# Self-test: designing a binder for ComK regulator YlbF/YmcA-like

Target, control of competence regulator ComK (YlbF/YmcA-like), from Bacillota: MKNVEYQTRQLIREIKRSNVYNQYRRLQMKIVRDVELNRRVDEFRKACFMIQNGPQAPEDMGRLEALNEEYRDILQNSDVIEFLTAEQGLALMMNRMIDQIYSSLDFDVSFLDS

Starting binder, the first working design: SDAEKVIVLRLGLQWFLRMVRNTKDPEEIRRAYEKLRRIYTEGLGRTEDPEIRRKVEELIDQLDREYARVR

Backbone model:
Amino acid sequence: MKNVEYQTRQLIREIKRSNVYNQYRRLQMKIVRDVELNRRVDEFRKACFMIQNGPQAPEDMGRLEALNEEYRDILQNSDVIEFLTAEQGLALMMNRMIDQIYSSLDFDVSFLDS
Amino acid sequence: SDAEKVIVLRLGLQWFLRMVRNTKDPEEIRRAYEKLRRIYTEGLGRTEDPEIRRKVEELIDQLDREYARVR
């Protein structure tokens, strides 16, 4: 257990040294410095979350499309798009690492296969 | 636009990944998965650009794999 924790800390250190992580942090800091832009980006992300994580409704996709149009101005801002892209790239990198861990450890998830 | 649609849909997957790391309630995980899959399937049906359709299909595949690992 202690060796596993040590190696986990080393992995986190390497993630923080990665280009993907540092681009995410640089863009995050750039957006945070513009208080109004940051507020609108946060509102957009929260609204998307509320629709996608709330109760199921037939109008969900239409609401996401309407939200996309409402925030079109910030979505055309290159810093915002680059930030969202970097955030998603970091999330994909983390997901790939988790997938590699699970596949290497041969966890039995066959009960989920239908 | 269709490209912006993929960005919005991908945010849902990010939040699903965080939710499954922070909660172990199988019912909550199942409801979140089923909702996102329905949104993604409907989004795919509304998308005509083949490149964007392929990206949405990738999102559906990613969501299915992640759910399989947790339920």

The structures and the binding effects described here are all computational predictions; none of them has been measured in an experiment.

## R38→S

Q: R38 sits on helix 3 of the binder, where its long, charged side chain lies against the target's Q56. The mutation puts a short serine there. What happens to predicted binding?

A: Almost nothing: the prediction puts the two designs level, and the working design stays as it is. S38 keeps only a glancing contact with Q56. Presumably the arginine's contact was worth little, since it had no opposite charge to pair with there.

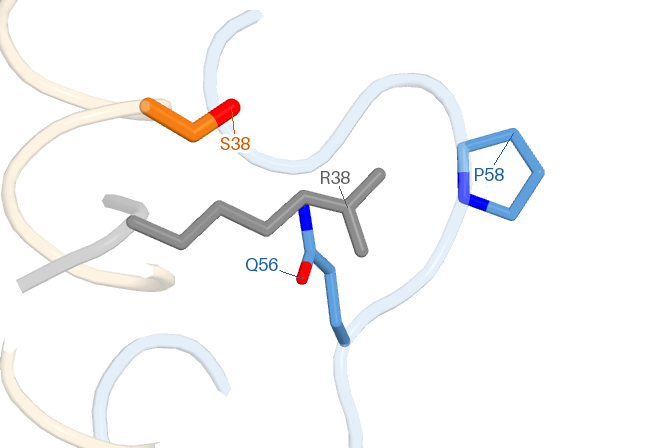
Close-up of R38→S, with the old side chain in gray, the new one in orange and the target's Q56 and P58 in blue. In every panel, a dashed line is a polar contact in that particular model; the text counts only contacts that most of the models share.

## E4→M

Q: E4, on helix 1 of the binder, makes light contact with the target's N68, L75 and Q76. Methionine replaces the negative charge with an oily side chain. Does the interface accept it?

A: This design is predicted to diminish binding by a large margin, so it is set aside. Its modelled pose is too uncertain for new contacts to be read. One possible reason is that an oily side chain is a poor match for the polar N68 and Q76.

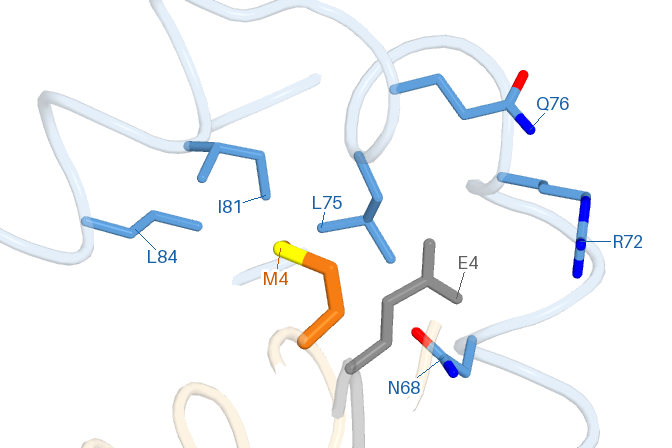
Close-up of E4→M, the variant laid onto the earlier design's pose, with the target's N68, R72, L75, Q76, I81 and L84.

## L11→F

Q: L11 is in the loop after helix 1 and rests against the target's C48. Phenylalanine is also hydrophobic, but larger and aromatic. Is the extra size useful?

A: Predicted affinity is essentially unchanged, and L11 stays. F11 keeps C48 and adds R45. Elsewhere, the binder's R21 gains I98 and K35 gains a hydrogen bond to the backbone of Q52, while Q14 loses E87 and I39 loses Q52. These gains and losses may roughly cancel.

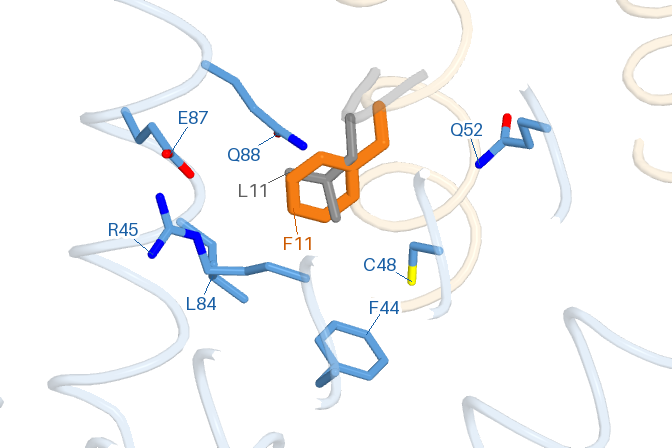
Close-up of L11→F, with the target's F44, R45, C48, Q52, L84, E87 and Q88.

## R10→H

Q: R10, on helix 1 of the binder, lies along the target's Q88. Histidine is shorter and carries a ring. How does the design fare?

A: It comes out behind in the prediction, and the working design keeps R10. The model gives no trustworthy position for H10, so the contacts don't explain the result. At most, the ring may be a poor fit beside Q88.

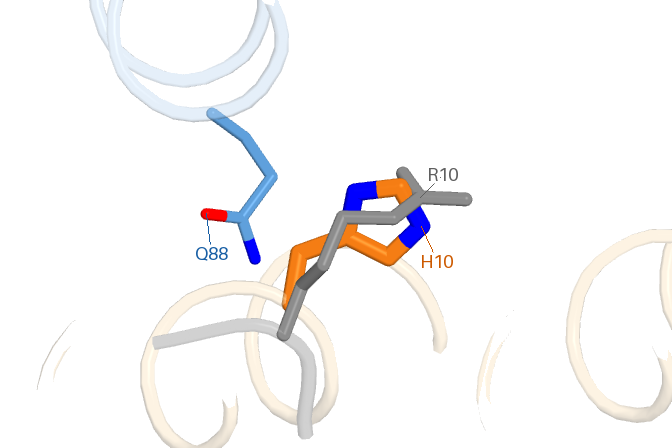
Close-up of R10→H, with the target's Q88.

## K35→E + R71→M

Q: K35, on helix 3, is a busy residue. It forms a salt bridge with the target's D60, hydrogen-bonds to the backbone of I51, G54 and P55, and lies against Q52, G54, P55 and Q56. R71, at the binder's tail, has no steady contact with the target. What does changing both do?

A: The pair is expected to reduce affinity, and neither mutation is kept. The new pose is uncertain, and the two effects can't be separated. Still, K35→E is the likelier culprit, because it places a negative charge where the lysine had paired with the negative D60.

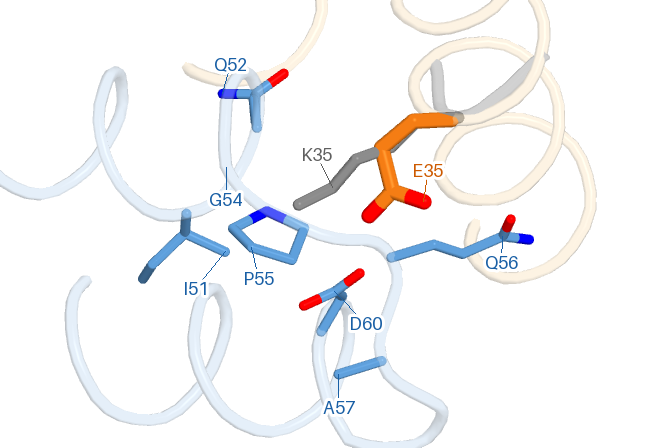
Close-up of K35→E, the variant laid onto the earlier design's pose, with the target's I51, Q52, G54, P55, Q56, A57 and D60.

## W15→F

Q: W15, on helix 2 of the binder, covers the target's R45, C48 and F49. Phenylalanine is aromatic too, but smaller. Is the full tryptophan needed?

A: Apparently not: the prediction barely separates the two designs, and W15 remains by default. F15 still covers C48 and F49 but gives up R45. Farther off, R21 gains I98 and R69 loses its packing against D99. An aromatic ring of either size probably suits the C48 and F49 surface.

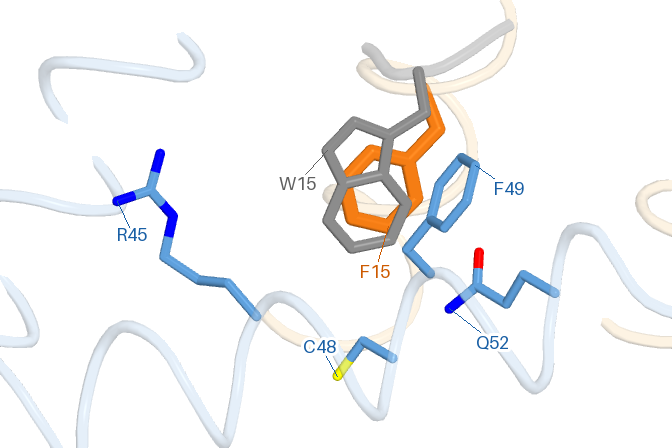
Close-up of W15→F, with the target's R45, C48, F49 and Q52.

## R10→G

Q: Back to R10 and its contact with the target's Q88. Glycine removes the side chain altogether. Gain or loss?

A: A gain: the design is predicted to boost binding, and G10 enters the working design. Contact with Q88 shrinks to a touch, while the binder's Q62 picks up L92. That small gain hardly explains the result, though it does suggest that the arginine's contact with Q88 was dispensable.

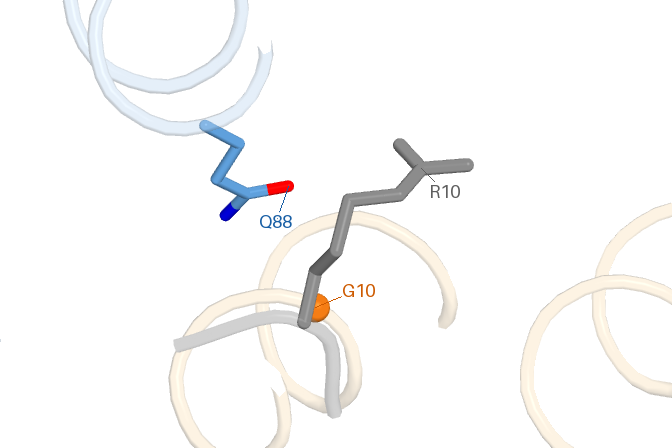
Close-up of R10→G, with the target's Q88.

## E4→D + K5→W + L17→Q + K35→M

Q: In the working design, E4 touches the target's L75, K5 forms a salt bridge with E65, and L17 lies against N95. K35 still has its salt bridge with D60 and its hydrogen bonds to the backbone of I51, G54 and P55. What follows when all four change?

A: Predicted affinity is far lower, and all four mutations are dropped. No reliable pose emerges, and no single mutation can be blamed. A plausible factor is charge, since tryptophan and methionine can't replace the lysines' salt bridges with E65 and D60.

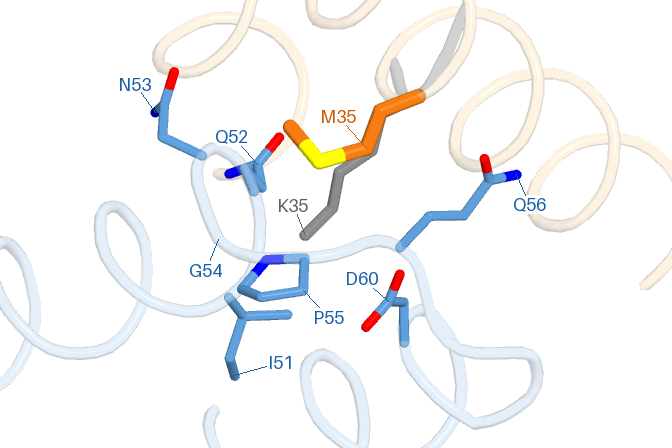
Close-up of K35→M, the variant laid onto the earlier design's pose, with the target's I51, Q52, N53, G54, P55, Q56 and D60.

## E4→G + L9→F + R38→Y + E66→N

Q: On helix 1, E4 touches the target's L75 and L9 covers M61. On helix 3, R38 lies against Q56. On helix 4, E66 hydrogen-bonds to N95 but sits near D99, another negative charge. Where does this set of mutations lead?

A: The design comes out ahead in the prediction, and all four mutations are carried forward. G4 only grazes N68, F9 still covers M61, Y38 still covers Q56, and N66 keeps the bond to N95. S1 gains a backbone hydrogen bond to N68, while K5 loses its packing against E65. The credit can't be divided, but relief of the repulsion between E66 and D99 may contribute.

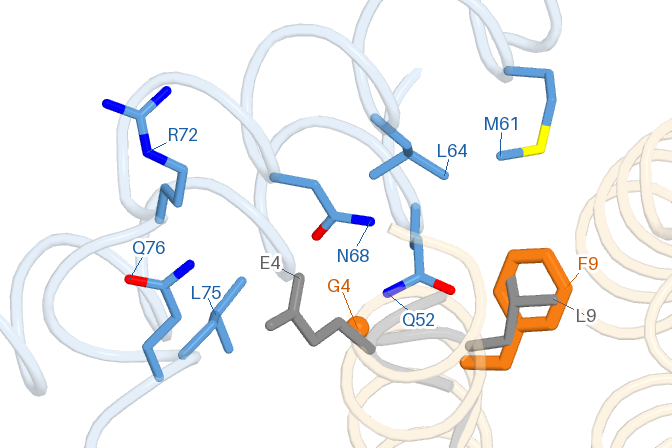
Close-up of L9→F and E4→G, with the target's Q52, M61, L64, N68, R72, L75 and Q76.

## V8→A + I39→L

Q: V8, on helix 1, packs against the target's F44, C48 and L64, and its backbone hydrogen-bonds to Q52. I39, on helix 3, meets Q52, D60 and L64. One mutation trims a side chain; the other only reshapes one. What is the combined effect?

A: The pair is expected to enhance affinity, and both mutations join the working design. A8 loses the side-chain packing but keeps the backbone bond to Q52. L39 holds Q52 and D60 and exchanges L64 for M61. S1 loses its bond to N68, and K5 loses M61. On contacts alone the improvement is unexplained, and the two mutations can't be told apart.

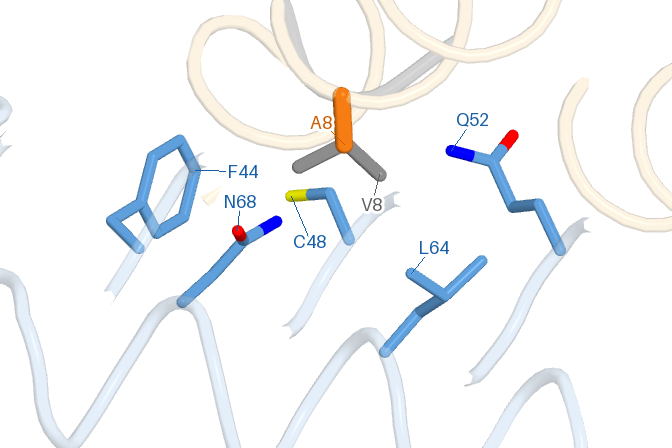
Close-up of V8→A, with the target's F44, C48, Q52, L64 and N68.

## T23→S

Q: T23 lies in the loop after helix 2 and has no steady contact with the target. Serine keeps the hydroxyl and drops a methyl group. Does it matter?

A: Hardly: the prediction shows no meaningful difference, and T23 stays. S23 has no steady target contact either, although W15 gains N53. A small change away from the interface would be expected to have little effect.

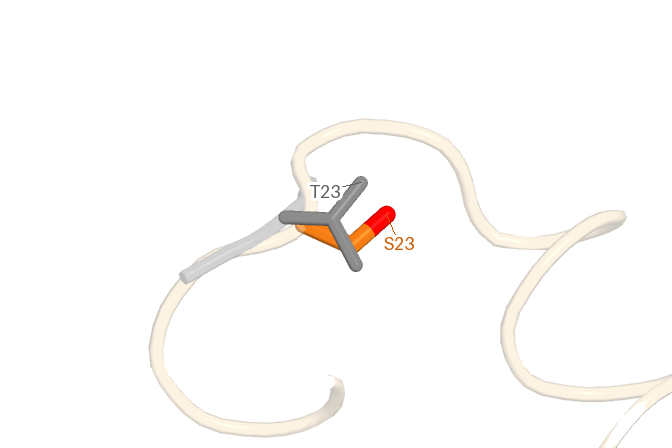
Close-up of T23→S, where no target residue is close enough to be drawn.

## L11→M

Q: In the current pose, the binder's L11 covers the target's F44, R45 and C48. Methionine is hydrophobic as well, but more flexible. Does the swap change anything?

A: Predicted affinity holds steady, and leucine is retained. M11 covers the same three residues. I7 gains a backbone hydrogen bond to Q88, while K35 loses its packing against G54 and P55. The similar size and oiliness of the two side chains probably explain the tie.

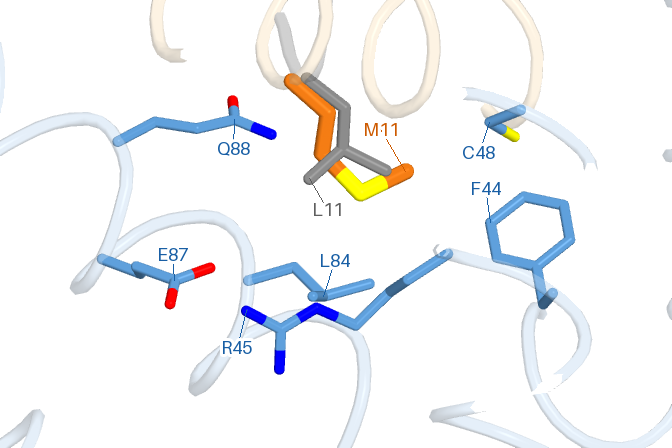
Close-up of L11→M, with the target's F44, R45, C48, L84, E87 and Q88.

## Q62→F

Q: Q62, on helix 4 of the binder, just reaches the target's L92. Phenylalanine offers a larger, oily surface. Is that an advantage?

A: Not according to the prediction, which places this design behind; Q62 stays. Yet F62 makes more contact, covering L92, N95 and R96, and K5 regains M61. Perhaps an oily ring is poorly matched to the polar N95 and charged R96.

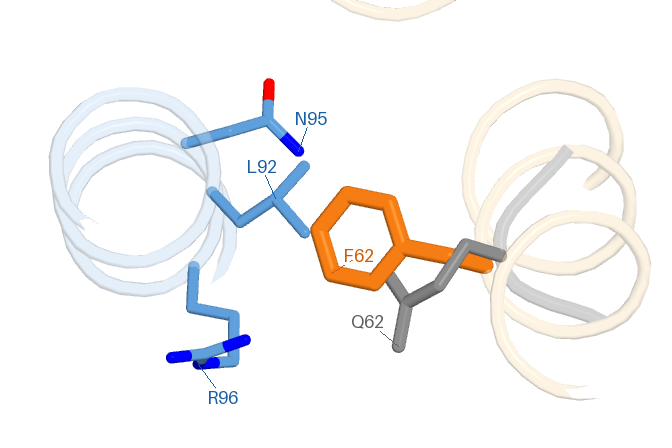
Close-up of Q62→F, with the target's L92, N95 and R96.

## G12→E

Q: G12, in the loop between helices 1 and 2, has only slight contact with the target's Q52. Glutamate adds a negative charge, with the target's R45 and E87 both in the neighborhood. Which way does it go?

A: Predicted affinity is higher, and E12 is adopted. It forms a salt bridge with R45 and a backbone hydrogen bond to Q52, despite sitting near the like-charged E87. The binder also shifts: D2 gains a backbone bond to N68, and K5 trades its salt bridge with E65 for contact with L75, including a hydrogen bond to its backbone. I7 loses L84, and A8 loses its bond to Q52. Pairing with R45 is the likeliest source of the gain.

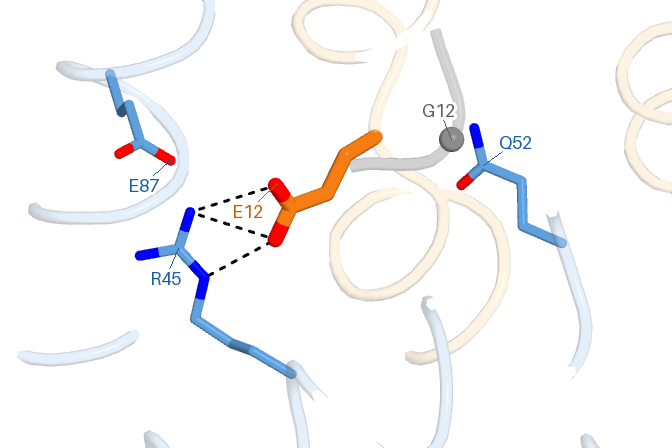
Close-up of G12→E, with the target's R45, Q52 and E87.

## S1→G + V6→F + L39→E + L59→I

Q: V6, on helix 1, packs against the target's F44, L64 and N68, with a backbone hydrogen bond to N68. L39, on helix 3, covers L64. S1 grazes E65 and E69, and L59 on helix 4 grazes Q88. What do the four mutations do together?

A: They are predicted to diminish binding severely, and none is kept. The pose moves: F6 now meets T85, Q88 and L92, E39 only brushes M61, I59 brushes L92, and G1 has no steady contact. D2 loses N68 and K5 loses L75. The blame can't be assigned, though a charged E39 in place of an oily residue beside L64 is a reasonable suspect.

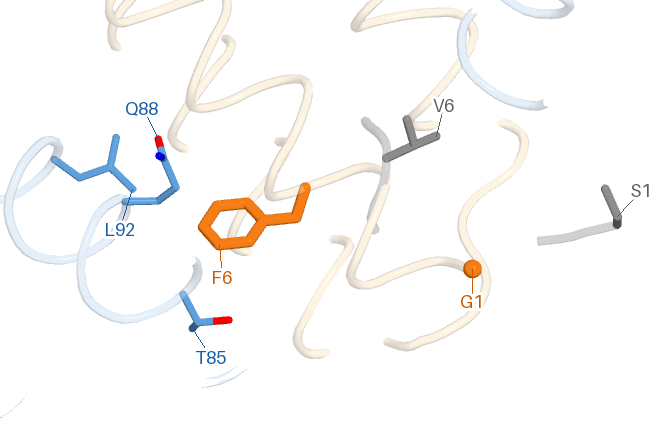
Close-up of V6→F and S1→G, the old binder laid onto the new pose, with the target's T85, Q88 and L92.

## A3→I

Q: A3, near the start of the binder, lightly touches the target's E65 and N68. Isoleucine is bulkier and more hydrophobic. Does filling this spot pay?

A: The design falls far behind in the prediction, and A3 is kept. I3 does pack against L64 and E65, E12 gains Q52, and Q14 gains A91. But D2 and V6 both lose their backbone hydrogen bonds to N68, and V6 loses L64. The added bulk may disturb its neighbors.

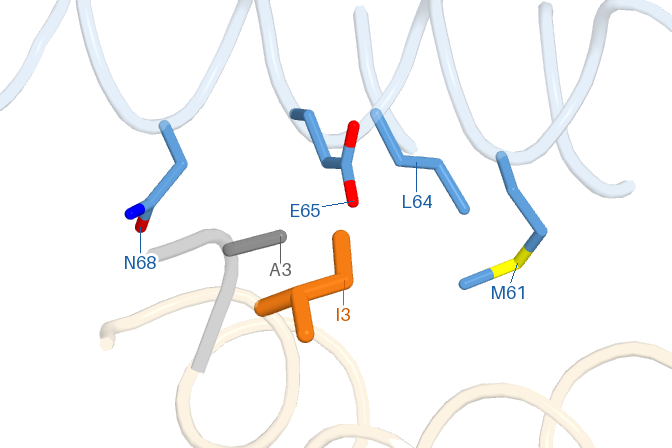
Close-up of A3→I, with the target's M61, L64, E65 and N68.

## The final design

The best design overall is the one that adopted G12→E. It also carries R10→G, E4→G, L9→F, R38→Y, E66→N, V8→A and I39→L, and its predicted affinity is far higher than the starting design's.

Final binder: SDAGKVIAFGLELQWFLRMVRNTKDPEEIRRAYEKLRYLYTEGLGRTEDPEIRRKVEELIDQLDRNYARVR

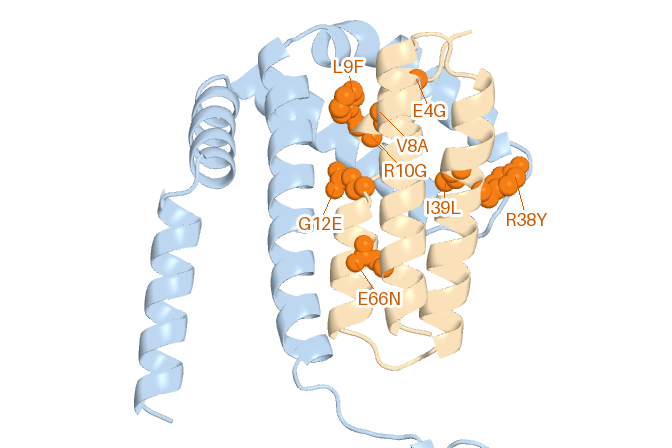
The whole final complex, with the target in pale blue, the binder in pale orange and the side chains that differ from the start as orange spheres.

## What this target wants from a binder

Q: Which positions carry the interface, and what does each need?

A: The predictions favor well-placed charge. At position 12, glutamate pairs with the target's R45, and this mutation was tested alone. At position 35, lysine reaches D60 and the backbone of I51 and G54; both replacements fared worse, though always alongside other mutations. R46 with E65 and R69 with D99 are modelled salt bridges worth keeping, but neither was tested.

Hydrophobic contact matters too. Position 11 accepts leucine, phenylalanine or methionine about equally, and position 15 accepts either tryptophan or phenylalanine. V6 and L39 cover the target's L64, where oily side chains look suitable.

Q: What is best avoided?

A: Bulk at position 3, and an oily ring at position 62, even when they add contacts. Position 10 favors glycine over arginine, and histidine did worse than arginine. Position 4 disfavors methionine, while glycine there arrived within a successful group. Near D99, asparagine at position 66 avoids a like charge, but its separate benefit is unproven. Above all, more contact does not guarantee better predicted binding.